# Shaping a nanobody against a VRR-NUC protein

An asparagine, offering an amide that can both donate and accept hydrogen bonds, sits among acidic and greasy side chains on a helix of our target, a VRR-NUC domain-containing protein from Bacillota. The site spans that helix, another helix and nearby strands. Every structure and outcome here is computed, and none is measured.

Target: MKAPSESAEQIELFRWAGYSRGKYPELELMHHIPNGGKRSEIEAARFKREGVLAGVSDIFLPVARGKYHGLYIEMKAQKGKVSDHQKWWIEEVTKQGYLAEVCYGWEMAKDVIVNYLEVTL

Starting nanobody: QVQLVESGGGLVQPRGSLRLSCAASGFTSGIIIMSWYRQAPGKEREMVSTIFLLTGRTNYSDSVKGRFTISRDNAKNTVYLHMNSLKPEDTAVYYCNATSGSYNPWGQGTQVTVSS

This is the structural model for those sequences.
Amino acid sequence: MKAPSESAEQIELFRWAGYSRGKYPELELMHHIPNGGKRSEIEAARFKREGVLAGVSDIFLPVARGKYHGLYIEMKAQKGKVSDHQKWWIEEVTKQGYLAEVCYGWEMAKDVIVNYLEVTL
Amino acid sequence: QVQLVESGGGLVQPRGSLRLSCAASGFTSGIIIMSWYRQAPGKEREMVSTIFLLTGRTNYSDSVKGRFTISRDNAKNTVYLHMNSLKPEDTAVYYCNATSGSYNPWGQGTQVTVSS
């Protein structure tokens, strides 16, 4: 059986988030930032003019906890690699007071999100 | 740059105790997860214990629950694995792993050998 793709992992995470809104209402604000995907040259040029930025993490939870202004998650399949653009984004938003983490698989991402939401204010 | 250094392994008799240490250095982002894994010869590396540093919440594999305790030193970037009631089946190389931003490094491992 082949390992789940990054997309399959992300789908599972959002399925979990949907089921978990009763316990964690803040998950209503969690969303995917679509930076990837196949595009024509014309579409890619338009998106770039519209402000698409390489390296932006796949998932954002705009909920403050403790010293953090919000949580970014870069979703990866189990053996996925982090690009230089993704490292740059993670480093830069960390400087701005966000927590930003690479998560390998949806269960790791779930654990990070739950622990983040459970930080005492 | 980022480093995890395990220590505290050794040879111990059954029902004995050991304390493993994992010292972290070189991290610019906060560490949010630290874990202990182990690998016996011919087996896959397996999770032993995890601590989520944001909350202090801990998890243990069923095989070590009740015998091992993971803890942290607030003054240092160091976690410990307190191993009690050791059995021959606990013999393995024990590895530390951390999660911090884009980094998920592993230590070099420390050998634990339990023999009568």
């Amino acid at each position: 059986m082949k390992a789940p793709s990054e997309s399959a992992e992300q789908i599972e995470l959002f399925r979990w988030a949907g089921y978990s809104r009763g316990k964690y209402p803040e998950l209503e604000l969690m969303h995917h930032i679509p930076n990837g995907g196949k595009r024509s040259e014309i579409e890619a040029a338009r998106f770039k003019r519209e402000g698409v930025l390489a390296g932006v993490s796949d998932i954002f939870l705009p909920v403050a906890r403790g010293k953090y202004h919000g949580l970014y998650i870069e979703m990866k399949a189990q053996k996925g690699k982090v690009s230089d653009h993704q490292k740059w984004w993670i480093e830069e938003v960390t400087k701005q007071g966000y927590l930003a983490e690479v998560c390998y698989g949806w269960e790791m991402a779930k654990d990070v999100i739950v622990n983040y939401l459970e930080v005492t204010l | 740059q980022v480093q995890l250094v395990e220590s505290g392994g050794g040879l111990v008799q059954p029902r004995g105790s050991l304390r493993l240490s994992c010292a972290a250095s070189g991290f610019t982002s906060g560490i949010i997860i630290m874990s202990w894994y182990r690998q016996a010869p011919g087996k896959e590396r397996e999770m032993v214990s995890t601590i989520f540093l944001l909350t202090g919440r801990t998890n243990y594999s069923d095989s070590v629950k009740g015998r091992f305790t993971i803890s942290r030193d607030n003054a240092k970037n160091t976690v410990y694995l307190h191993m009690n009631s050791l059995k021959p089946e606990d013999t393995a190389v024990y590895y530390c792993n951390a999660t911090s931003g884009s980094y998920n490094p592993w230590g070099q491992g420390t050998q634990v050998t339990v023999s009568s």

Numbering is sequential along each chain, not an antibody scheme, so that asparagine is target N115. Replacements are always in the binder, and each mutant is built on and compared with the incumbent, the best design so far.

## The helix face and its surroundings

Q: T55 in CDR2 hydrogen-bonds to target N115 and rests against E118, while Y103 in CDR3 grazes target E91. Does T55L/Y103N reduce the predicted hold?

A: Yes, greatly, and no reliable binding position emerges. Leucine lacks threonine's hydroxyl, which may matter, but either replacement could be responsible.

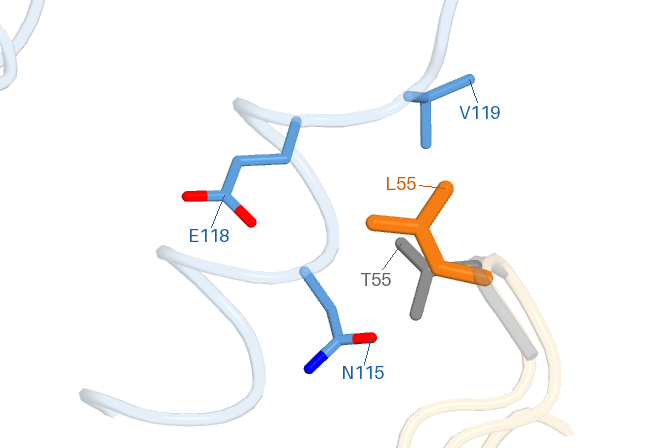
T55L beside target N115, E118 and V119, with the old side chain gray, the new one orange and target residues blue. Only one of the repeated predictions is pictured each time, with dashes for its possible hydrogen bonds; a bond that most other predictions lack is treated as absent in the text.

Q: I32 in CDR1 lies against target E101 and V112, and N104 in CDR3 against target Y104. Does I32N/N104I help or harm predicted binding?

A: It harms it badly, leaving the placement uncertain. Swapping greasy and polar character may mismatch either spot.

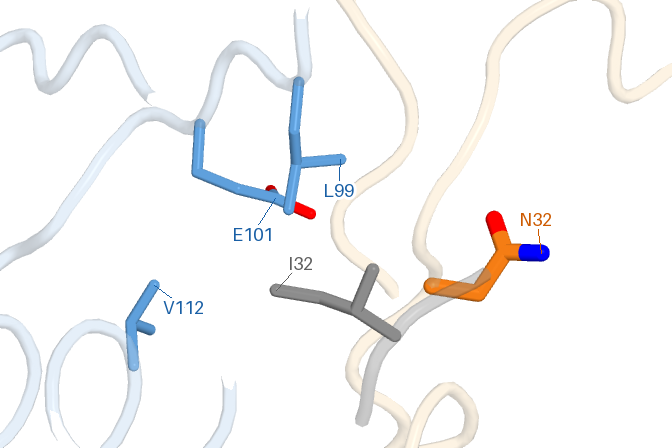
I32N near target L99, E101 and V112.

Q: F52 in CDR2 leans on target D111 and N115, and Y103 skims target E91. With F52L/Y103D, is the binder predicted to be poorer?

A: Yes, far poorer, with no convincing complex. Aspartate near target E91 could be repelled, though F52L may contribute.

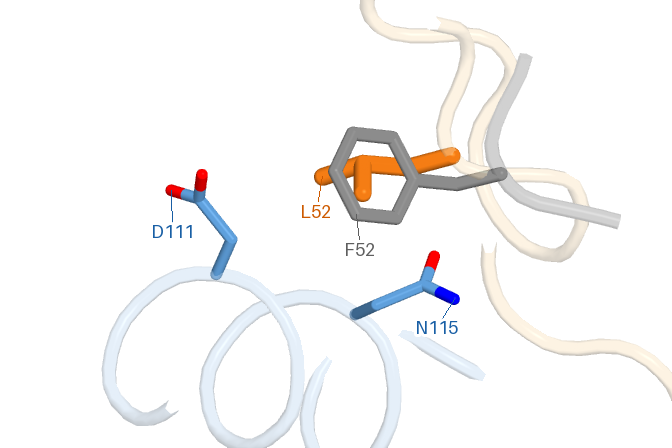
F52L beside target D111 and N115.

Q: R57 in CDR2 forms a salt bridge with target E118, and T99 in CDR3 touches target M108. Does R57Y/T99S at least match the incumbent's predicted binding?

A: Yes, it surpasses it and becomes the incumbent. Y57 only brushes target N115, and S99 target E101 and M108. These faint contacts don't explain the gain, but the salt bridge appears dispensable.

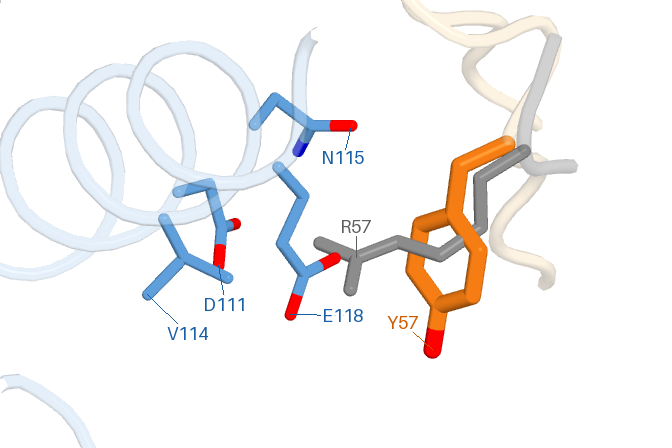
R57Y with target D111, V114, N115 and E118.

Q: I33 lightly touches target M108 and V112, and S99 target E101 and M108. How does I33E/S99T compare in predicted binding?

A: It is much weaker and finds no dependable position. The starting design tolerates T99, so suspicion falls on glutamate beside a greasy patch.

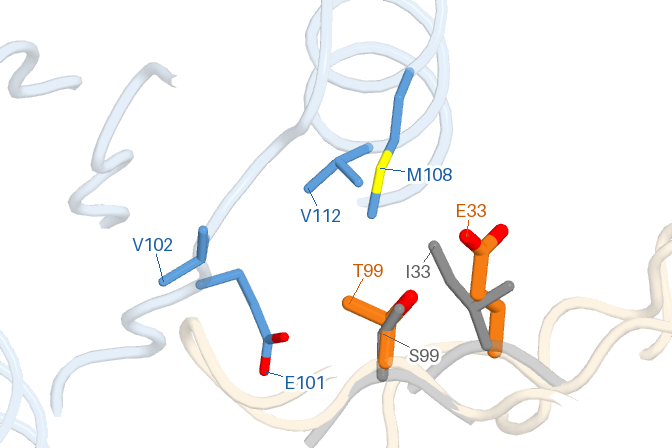
I33E/S99T laid onto the earlier pose, near target E101, V102, M108 and V112.

## CDR3 and the target's strand

Q: S100 grazes target E101, and S102 rests on target K87. Does S100H/S102W loosen the modelled grip?

A: Yes, it does. W102 lies against target K87, I90 and E91 and hydrogen-bonds to E91. H100 still only grazes target E101, to which S99 gains a hydrogen bond. However, binder N104 leaves target Y104, so the added bulk may shift the loop.

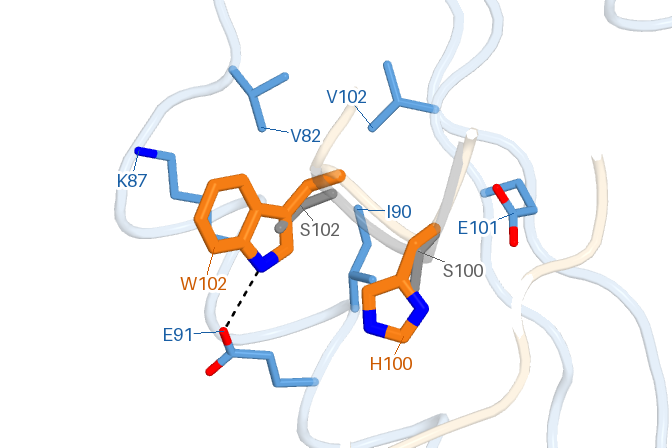
S102W/S100H with target K87, I90, E91 and E101.

Q: T55 hydrogen-bonds to target N115, and G101 uses its backbone to bond with target E101 and the backbone of V102. Does T55V/G101L help or harm predicted binding?

A: It harms it severely, and no credible complex forms. Valine keeps threonine's shape without its hydroxyl, while leucine may crowd the backbone pairing.

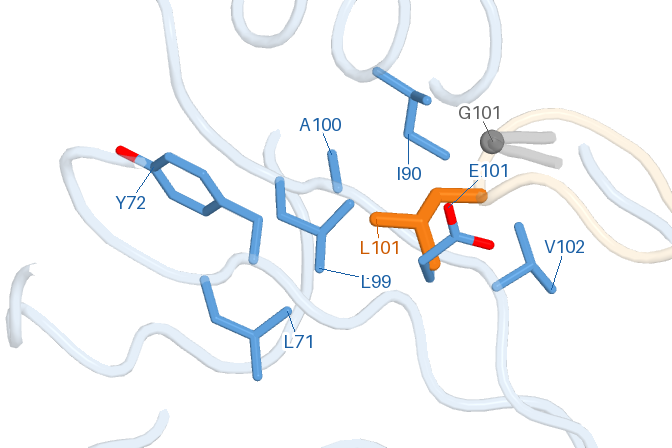
G101L laid onto the earlier pose, near target I90, L99, E101 and V102.

Q: G101 pairs with that strand, and N104 touches target Y104. Would G101D/N104V make a poorer binder in the prediction?

A: Yes, a much poorer one, with no settled position. Aspartate would bring both bulk and negative charge near target E101, though N104V may also cost something.

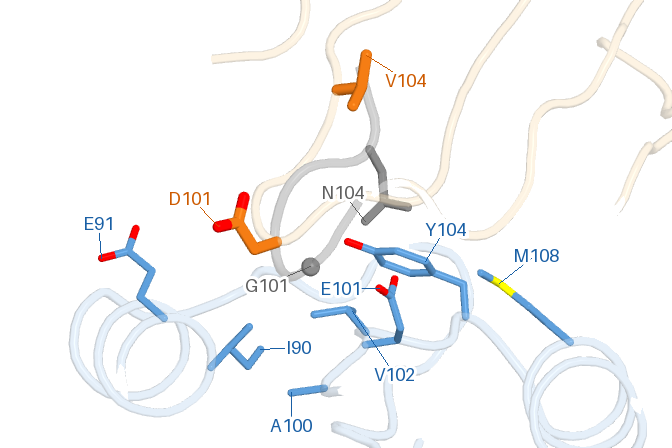
G101D/N104V laid onto the earlier pose, near target E101, V102 and Y104.

Q: Starting from those same contacts, does G101L/N104M reach the incumbent's predicted level?

A: No, it falls far short and cannot be placed reliably. Neither residue is charged, so charge alone is unlikely to explain the trouble with these positions.

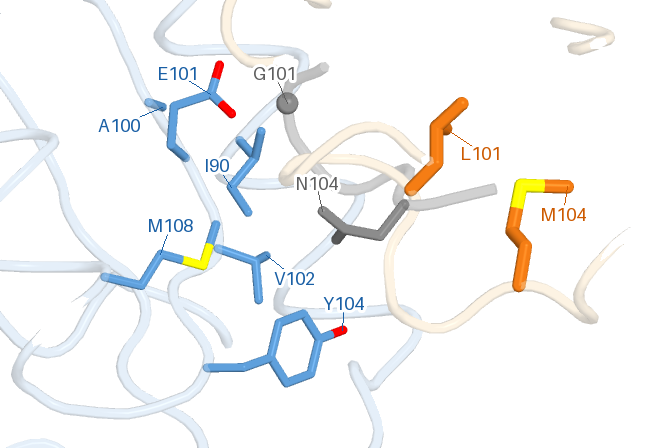
G101L/N104M laid onto the earlier pose, near target E101, V102 and Y104.

Q: G101 bonds to target E101 and V102, and S102 touches target K87. How does the predicted binding of G101M/S102A compare?

A: It is far weaker, again without a trustworthy complex. The recurring loss of glycine suggests that the strand leaves no room for a side chain, although G101 is never replaced alone.

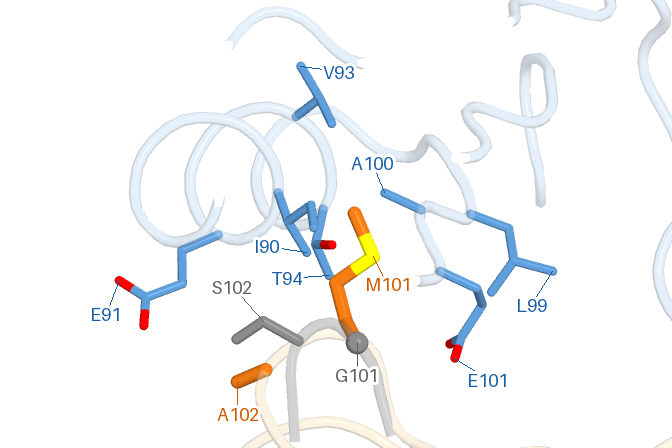
G101M/S102A laid onto the earlier pose, near target I90, E91 and E101.

Q: S99 and S100 both skim target E101, and S99 also skims M108. Does S99A/S100T reduce the computed hold?

A: Yes, sharply, and the placement becomes uncertain. Such light contacts don't account for this; perhaps these serines help shape the loop.

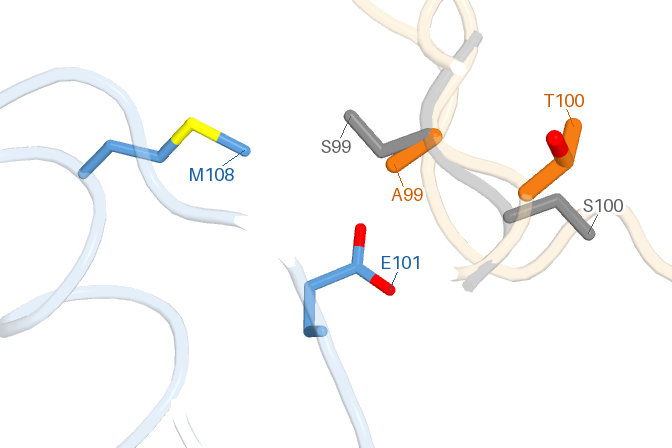
S99A/S100T near target E101 and M108.

## CDR2 and the neighbouring loops

Q: S29 in CDR1 grazes target T94, and F52 presses against target D111 and N115. Does S29N/F52G help or harm predicted binding?

A: It helps, and this mutant becomes the incumbent. N29 makes no lasting contact, and G52 only brushes target N115. Yet the backbone of I32 now bonds to N115 and I33 settles against target M108 and V112, while I32 leaves V112 and T55 stops packing against N115. Removing the ring may let the binder reseat, though the replacements aren't tested separately.

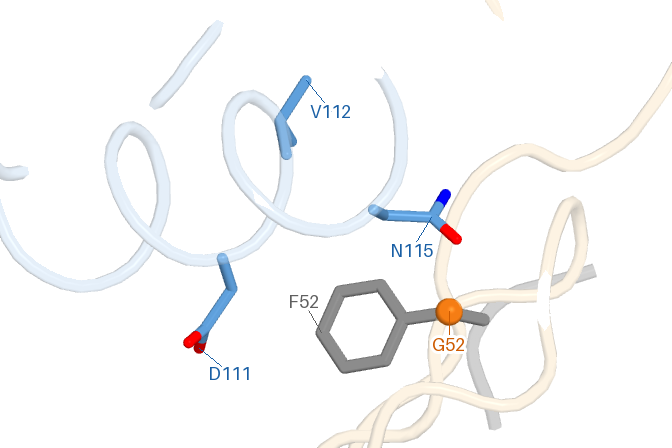
F52G beside target D111, V112 and N115.

Q: G52 skims target N115, while L54 bonds to it through the backbone and lies against N115 and V119. With G52P/L54A, is the binder expected to be poorer?

A: Yes, far poorer, with no reliable position. Proline may distort the loop, and alanine gives up greasy surface.

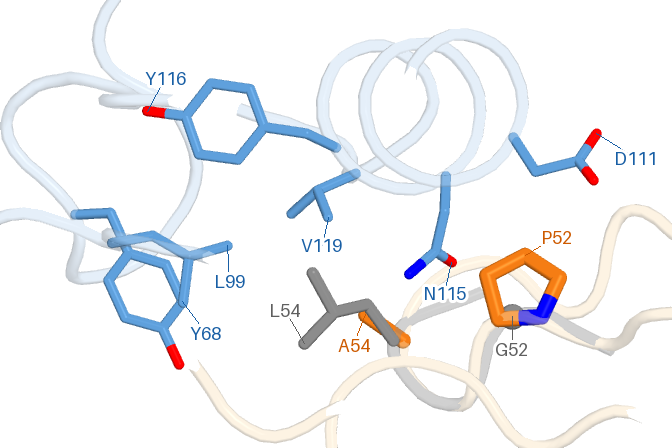
L54A/G52P laid onto the earlier pose, near target Y68, N115 and V119.

Q: I33 sits against target M108 and V112, and S102 now only brushes target K87, I90 and V102. Is I33L/S102Y predicted to be at least as good as the incumbent?

A: Yes, it is better and takes over. L33 keeps isoleucine's contacts and adds target D111. Y102 lies against target K87, I90 and E91 and hydrogen-bonds to E91. Tryptophan made those contacts in a losing mutant, so they alone don't explain the gain; the partner replacements and the reseated binder may matter.

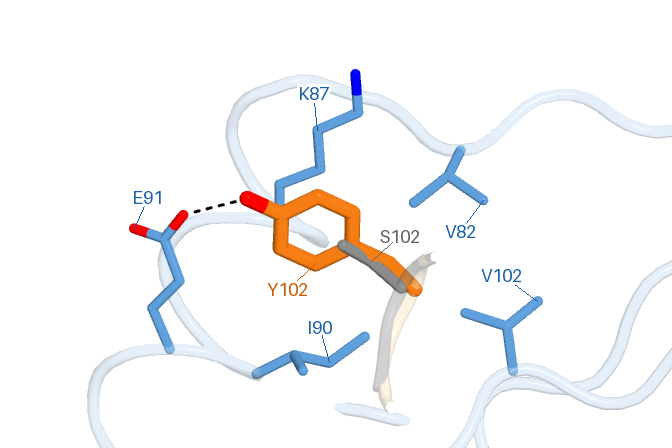
S102Y with target K87, I90 and E91.

Q: T55 bonds to target N115 through side chain and backbone and touches E118 and V119. Y57 by now hydrogen-bonds to target K110 and D111 and lies along D111, V114 and N115. How does T55G/Y57S compare in predicted binding?

A: It is much weaker. G55 keeps backbone bonding to target N115, but S57 merely grazes the helix and L54 stops packing against N115. Backbone bonds apparently cannot make up for the lost side chains.

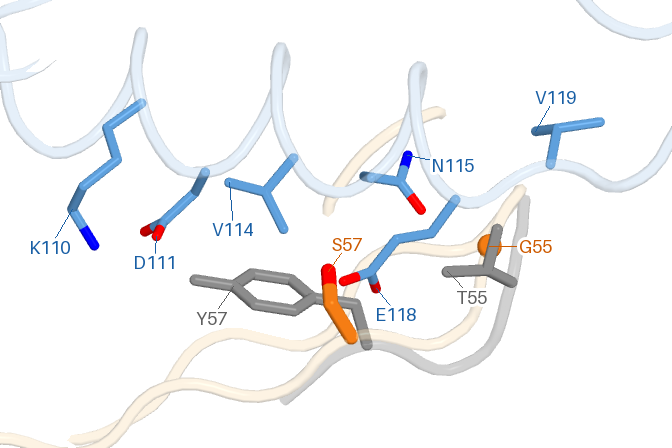
Y57S/T55G with target K110, D111, N115 and E118.

Q: Y57 bonds to target K110 and D111, and G101 to target E101 and V102. Does Y57R/G101R weaken the predicted hold?

A: Yes, drastically, leaving no convincing complex. The starting design accommodates R57, so losing G101 is the likelier cause, though tyrosine's contacts go too.

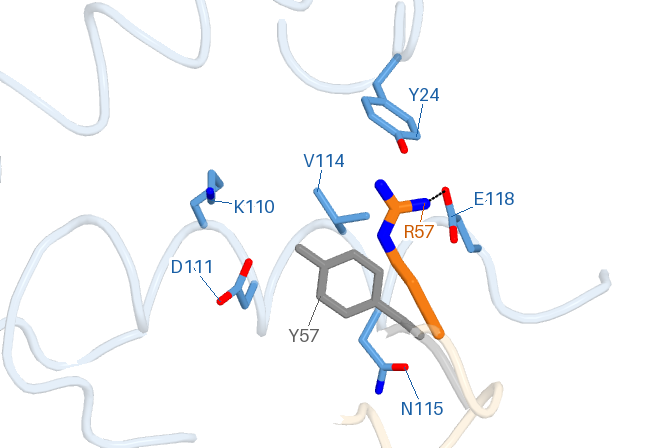
Y57R near target K110, D111, V114 and E118.

Q: T50 touches target D111, and L54 nestles against target Y68, N115 and V119, its backbone bonding to N115. Does T50N/L54V help or harm predicted binding?

A: It harms it greatly. N50 adds a hydrogen bond to target D111, but V54 hardly reaches N115 and V119. T55 gains packing on target N115 and Y57 on E118, yet T55 loses its backbone bond to N115, Y57 its bond to K110, and L33 its contact with M108. The shorter valine may unsettle the fit, though N50 could share the blame.

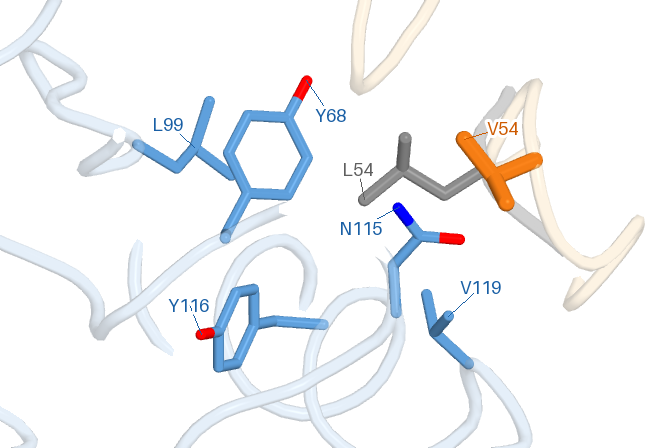
L54V with target Y68, N115 and V119.

## The whole interface

The best design carries S29N/I33L/F52G/R57Y/T99S/S102Y. It has a confidently modelled interface and is predicted to bind far better than the start.

Final nanobody: QVQLVESGGGLVQPRGSLRLSCAASGFTNGIILMSWYRQAPGKEREMVSTIGLLTGYTNYSDSVKGRFTISRDNAKNTVYLHMNSLKPEDTAVYYCNASSGYYNPWGQGTQVTVSS

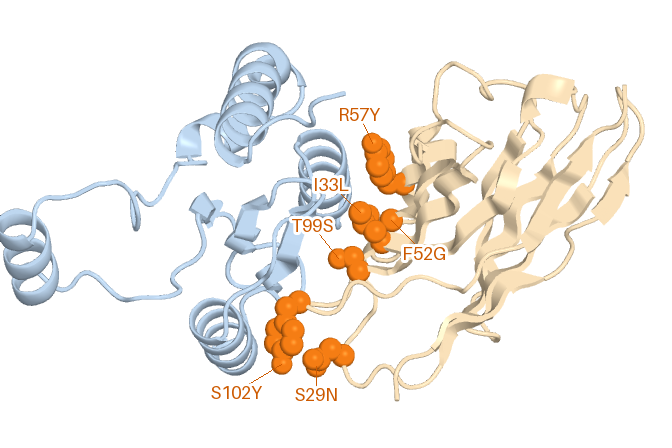
The final complex, with the target pale blue, the binder pale orange and side chains that differ from the start as orange spheres.

What does this target want? Because replacements come in pairs, single-position preferences are inferences. The predictions favor surrounding target N115 with hydrogen bonds from the hydroxyl of T55 and the backbones of I32, L54 and T55, with glycine at binder position 52 leaving room. They favor greasy side chains nearby: I32 against target L99, L33 against target M108 and V112, and L54 against target Y68 and V119. Y57 combines packing with bonds to target K110 and D111, and binder T50 and N59 also meet D111.

In CDR3, the predictions favor G101 pairing with the target's strand, small serines at 99 and 100, Y102 against target K87, I90 and E91, and N104 against target Y104. They argue against any side chain at binder position 101, acids at 33 or 103, proline at 52, shorter residues at 54, and loss of the hydroxyl at 55.